Designing a minibinder against a CinA C-terminal domain

The binder covers an exposed strand and the neighbouring helices of its target, a CinA C-terminal domain-containing protein from Bacillota. This surface offers backbone hydrogen bonds along the strand, several aromatic side chains, and scattered acids and lysines.

Target sequence: MDELCTYLIEHNIQIASTESFTVGTFASRIGMHPGISKVYRGSVVSYQTMIKHKVLGIDQALIDHYGVVSSEIAHDMATHGKALFDSDVCISFTGNAGPDAMEGKKVGQIYIGIAAYDDVYTFAYELSGSRQEIVDQAISLGCVNLLKVLKK

Starting binder, 89 residues: RNFEIVDLSSREILEYLEEELKKSERVREAFYIAFDVDSDEEMEEVLKDIRETGELRAYYDESGRLNITIVYISKKTGEKVEQAIDIPR

Here is the predicted structure of the unmutated complex.
Amino acid sequence: MDELCTYLIEHNIQIASTESFTVGTFASRIGMHPGISKVYRGSVVSYQTMIKHKVLGIDQALIDHYGVVSSEIAHDMATHGKALFDSDVCISFTGNAGPDAMEGKKVGQIYIGIAAYDDVYTFAYELSGSRQEIVDQAISLGCVNLLKVLKK
Amino acid sequence: RNFEIVDLSSREILEYLEEELKKSERVREAFYIAFDVDSDEEMEEVLKDIRETGELRAYYDESGRLNITIVYISKKTGEKVEQAIDIPR
């Protein structure tokens, strides 16, 4: 987290996030970094499926077709979040942190979306551990992938 | 609707992707990042696995961006991999 925040501040890169199973953990960690208010636009926690449509504006038919535990919804959470916050970058988190299977997906199946300028990337992972461990791993992977995208 | 599901076979989607990789450095760079490869040789190894085992699906988002999701078996690890790539405009 600290390396990402330092990079964002140094390059004046505006960032937002859209979260689901991570329940504001990305927002909480980025928001505590000194000086981040210069680049951090905000976050939406779209925990329930309905909120992804109502607040983020993701098409309900797309949600119905692919489900929310999918690369397609992670993609749209990132692009719609970027537009909503008028940021340079938006990172999204959706997936199944457990304890039960969801949409035919195993516990630990998670997706990370990154909308950066004109490009969009999605990453899929099958993580293991407790709910908290899955969330922590997802945030860490999100920071690593976002730095990789930004430094390309 | 604001999006469009692509009604093409996995083979047809893959042919389109491979054409874009040949003609667009931007798409090639996106592939490198998405599939965590560092060279054209590594990219070809992944593409070979996709040709042999891949299932591909695609949709156009509301801005006209083509998202391709690929599910394939990595010969290197023996594991099922799911990864997506966007083709701009």

All structures and effects on binding described here come from computational prediction, and none was measured in a laboratory. Mutations are always in the binder.

Trial 1. What do Q83R and D86Q, both in strand 3, do to the starting design?
Result: Predicted affinity is higher, and both mutations are kept. Q83 hydrogen-bonds to the backbone of target T122, whereas R83 bonds to the backbone of target A124 and lies against F123. Position 86 still touches target V120 but gives up its hydrogen bond to H75, which bonds to binder N67 instead. The added packing along the target strand may help, though neither mutation can be credited alone.

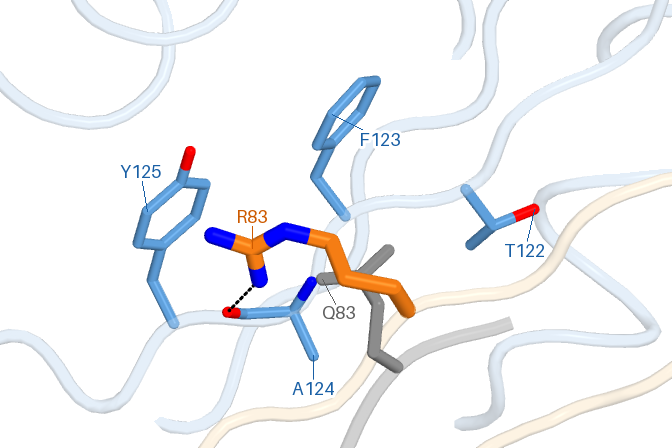
Q83R beside target T122, F123 and A124, with the old side chain gray, the new one orange and target residues blue. Here and below, any dashes link polar atoms that lie close in one sampled model; the text goes by what most predictions agree on, which may be fewer bonds.

Trial 2. How does the design fare with I33Q in helix 2 and R57K in strand 1?
Result: Predicted affinity is far lower than for the best design so far, so both are dropped. I33 rests against target Y121, V149 and K152, and glutamine loses the V149 contact. K57 preserves the salt bridge to target E72. A polar amide probably suits this largely hydrophobic patch poorly, but the lysine may share the blame.

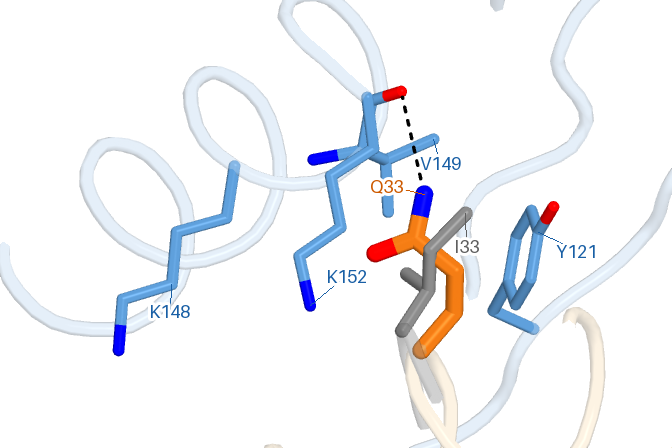
I33Q with target Y121, K148, V149 and K152.

Trial 3. What follows from Y59L in strand 1?
Result: The mutation gives higher predicted affinity and is carried forward. The tyrosine touches target L62 and E72 and hydrogen-bonds to H75 and D76. Leucine exchanges all of this for contact with target Y66, while binder E82 gains a hydrogen bond to target Y111. A smaller nonpolar side chain may let the binder settle better, although the contacts alone do not clearly explain the gain.

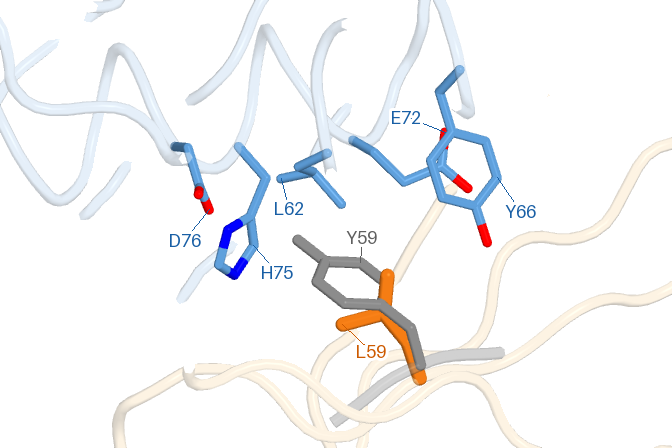
Y59L among target L62, Y66, E72, H75 and D76.

Trial 4. What happens with R1N and F3Y in the N-terminal loop?
Result: Predicted affinity is lower, and the pair is set aside. Position 1 only grazes target D59 either way. F3 sits against target D59, A61 and L62, while Y3 leaves A61 and hydrogen-bonds to target D76. That bond may not repay the lost nonpolar contact, though an effect of removing the arginine cannot be excluded.

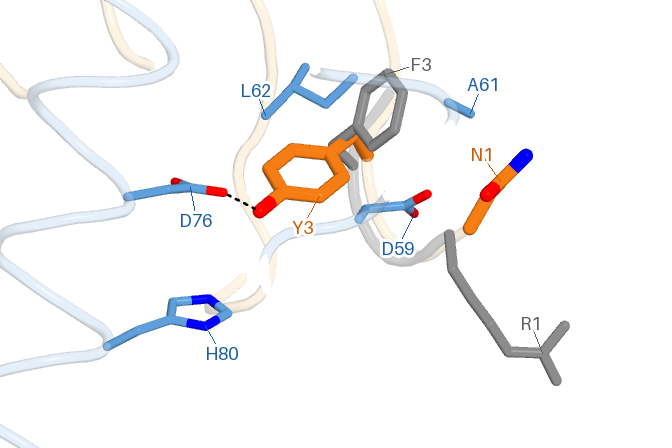
F3Y and R1N near target D59, A61, L62 and D76.

Trial 5. Does D36H, in the loop after helix 2, make a difference?
Result: Predicted affinity is about the same, so D36 stays. Its salt bridge with target K148 gives way to histidine packing against that lysine and hydrogen-bonding to target N145. The two arrangements appear to be of similar worth.

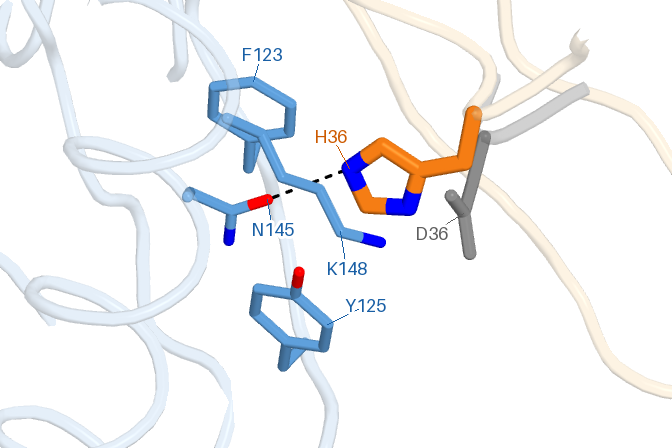
D36H with target N145 and K148.

Trial 6. What comes of pairing R65A in strand 2 with R83K in strand 3?
Result: The pair has lower predicted affinity and is not kept. Alanine cannot reproduce the hydrogen bond from R65 to the backbone of target D118. K83 only brushes target T122 and F123, losing the arginine's packing and its bond to target A124. Either loss could be responsible.

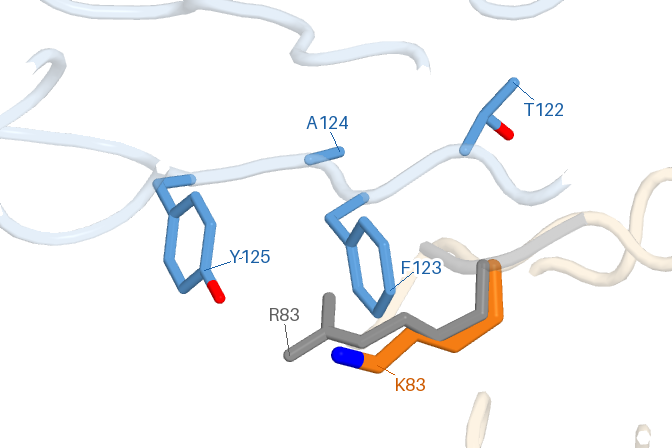
R83K alongside target T122, F123 and A124.

Trial 7. How does helix 2 respond to I33V?
Result: Predicted affinity is essentially unchanged, and I33 remains. Valine is one carbon smaller yet reaches the same target residues, Y121, V149 and K152. Either branched hydrophobic side chain seems able to cover this patch.

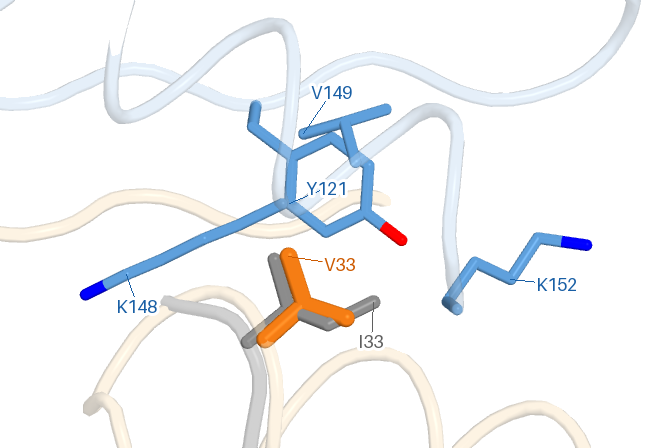
I33V facing target Y121, V149 and K152.

Trial 8. What is the effect of R83I in strand 3?
Result: There is little change in predicted affinity, and R83 is retained. Isoleucine merely skims target T122 and F123, without the bond to A124, while binder A34 gains contact with target Y121. The arginine's contacts therefore look replaceable, which hints that R65A mattered in trial 6 without proving it.

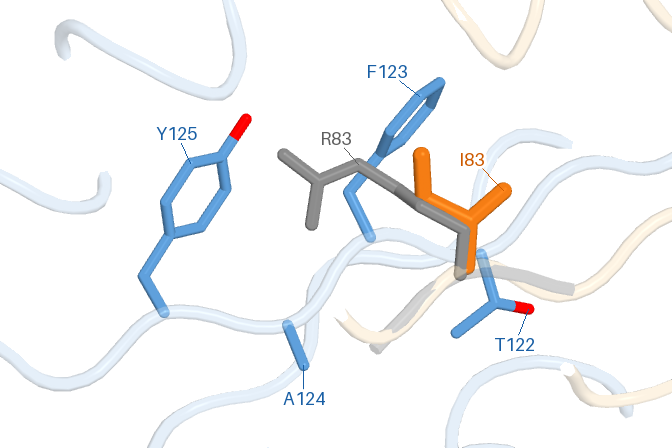
R83I next to target T122, F123 and A124.

Trial 9. What does A84V do in strand 3?
Result: Predicted affinity is far lower, so alanine stays. A84 lies against target T122 and hydrogen-bonds to it through the main chain, pairing the two strands. Valine keeps the side contact but loses those bonds. Its extra bulk probably holds the backbones apart.

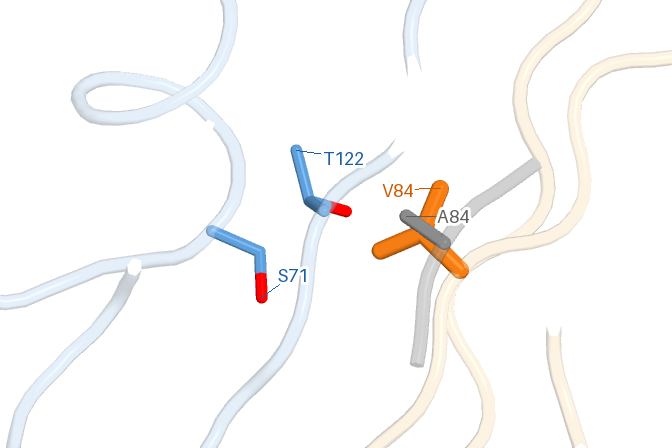
A84V with target S71 and T122.

Trial 10. How do R65K in strand 2 and E82F in strand 3 perform together?
Result: They give much lower predicted affinity and are discarded. K65 keeps the bond to the backbone of target D118. E82 hydrogen-bonds to target S71 and Y111 and pairs with the backbone of A124. Phenylalanine loses all these bonds and rests on target Q109, A124 and E126. Position 82 is the likelier cause, though this trial does not isolate it.

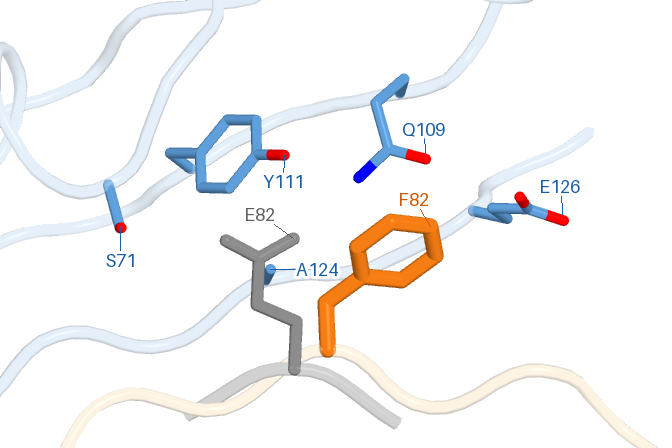
E82F among target S71, Q109, Y111, A124 and E126.

Trial 11. What about N67M in strand 2 with E82R in strand 3?
Result: Predicted affinity falls far below that of the best design so far, and neither is adopted. Methionine trades a hydrogen bond to target H75 for broader packing across S71, E72 and H75. R82 forms a salt bridge with target E126 but loses the glutamate's hydrogen bonds, and binder A84 loses its backbone bonds to target T122. The new contacts apparently cannot make up for the disrupted strand pairing.

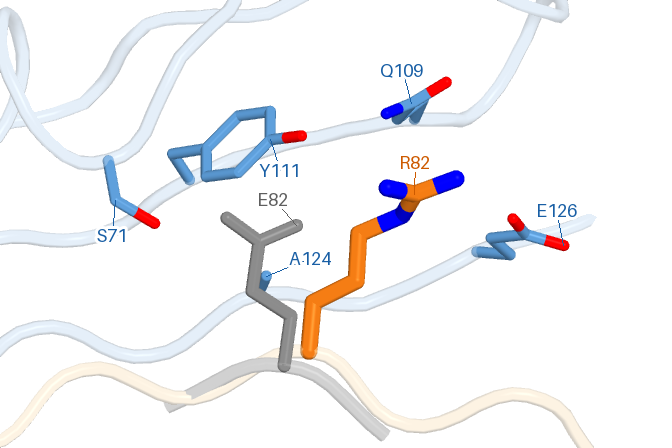
E82R with target S71, Y111, A124 and E126.

Trial 12. Where do A34Y in helix 2 and R83Y in strand 3 lead?
Result: Predicted affinity is much lower, and both are left behind. A34 hardly reaches target Y121 and F123, whereas Y34 presses on target V120 and Y121 and bonds to the V120 backbone. Y83 retains only glancing contact with the target strand. Binder E82 also loses its backbone pairing with target A124, suggesting that one or both rings shift the binder out of position.

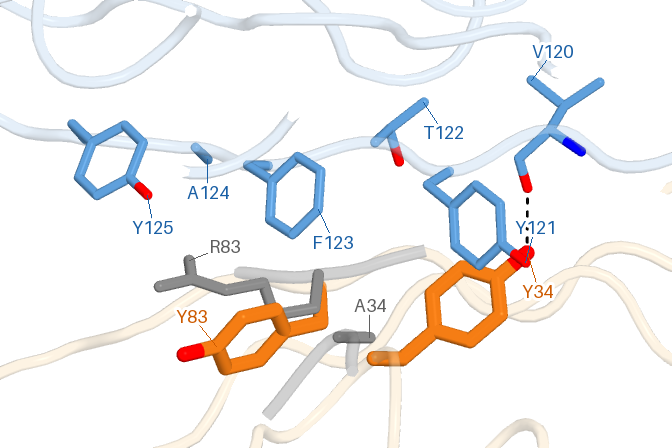
A34Y and R83Y along target V120 to Y125.

Trial 13. What does E82Y in strand 3 do on its own?
Result: This variant has far lower predicted affinity, so E82 stays. Tyrosine hydrogen-bonds to target Q109 and E126 in place of S71 and Y111, and the backbone pairing with A124 disappears. Phenylalanine and arginine lose the same bonds, so the glutamate probably anchors this end of the strand.

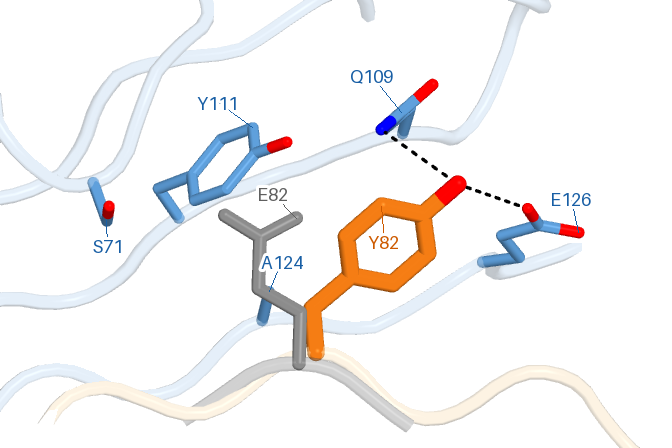
E82Y amid target S71, Q109, Y111, A124 and E126.

Trial 14. How does the design respond to A34L in helix 2 and Q86I in strand 3?
Result: Predicted affinity is higher, and both mutations are kept. Leucine settles against target Y121 and F123, which alanine scarcely reaches. I86 keeps contact with target V120 and adds H75, although the backbone hydrogen bond to V120 is lost. Greater hydrophobic burial plausibly explains the gain, but each mutation's share is unknown.

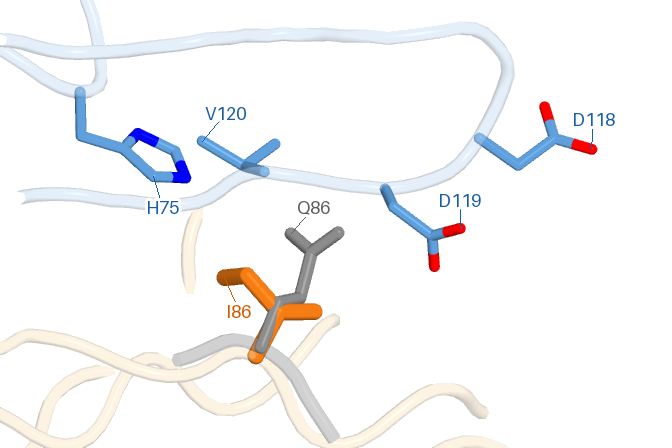
Q86I beside target H75 and V120.

Trial 15. What results from R1A at the N-terminus and A30G in helix 2?
Result: Predicted affinity is far lower, and the pair is rejected. R1 lies against target A61, while alanine only grazes D59 and A61. Position 30 hardly meets target Y121 in either form. These small contact changes do not explain so large a drop, though glycine may destabilize the helix.

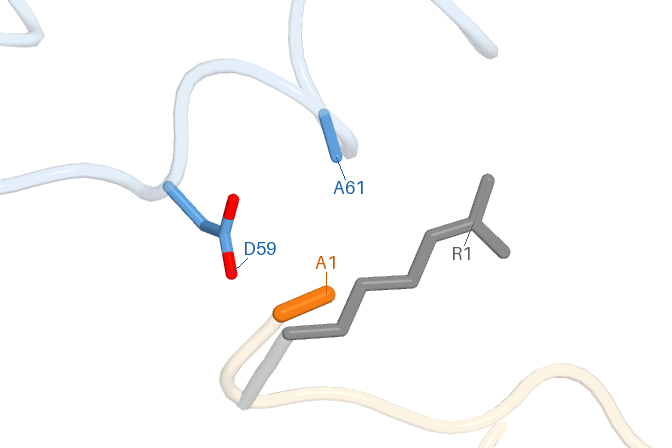
R1A near target D59 and A61.

The best design overall comes from trial 14. It differs from the start by A34L, Y59L, Q83R and D86I, has far higher predicted affinity, and has a confidently modelled interface.

Final sequence: RNFEIVDLSSREILEYLEEELKKSERVREAFYILFDVDSDEEMEEVLKDIRETGELRALYDESGRLNITIVYISKKTGEKVERAIIIPR

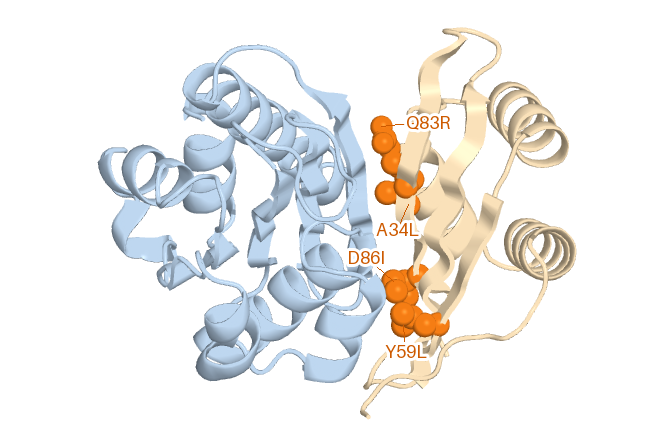
The final complex, with the target pale blue, the binder pale orange and the side chains that differ from the start as orange spheres.

What does this target want from a binder? The predictions favor a strand paired with target T122 and A124. On that strand they prefer glutamate at binder position 82, bonding to target S71 and Y111, and a small alanine at 84. Binder position 83 accepts arginine or isoleucine.

Around this core they favor aliphatic side chains: isoleucine or valine at 33 and leucine at 34 over target Y121 and its neighbours, leucine at 59 against target Y66, and isoleucine at 86 against target H75 and V120. The support for 34 and 86 comes from changing them together. Binder R26, E29, D36 and R57 make salt bridges with target D119, K152, K148 and E72 respectively, though histidine serves about as well at 36.

The predictions argue against an aromatic residue at 82 and extra bulk at 84. From paired mutations only, they also suggest caution with arginine at 82, a polar residue at 33, tyrosines at 34 and 83, glycine in helix 2, and replacing R1, F3 or R65. Above all, they disfavor new side-chain contacts that cost the backbone pairing at binder positions 82 and 84.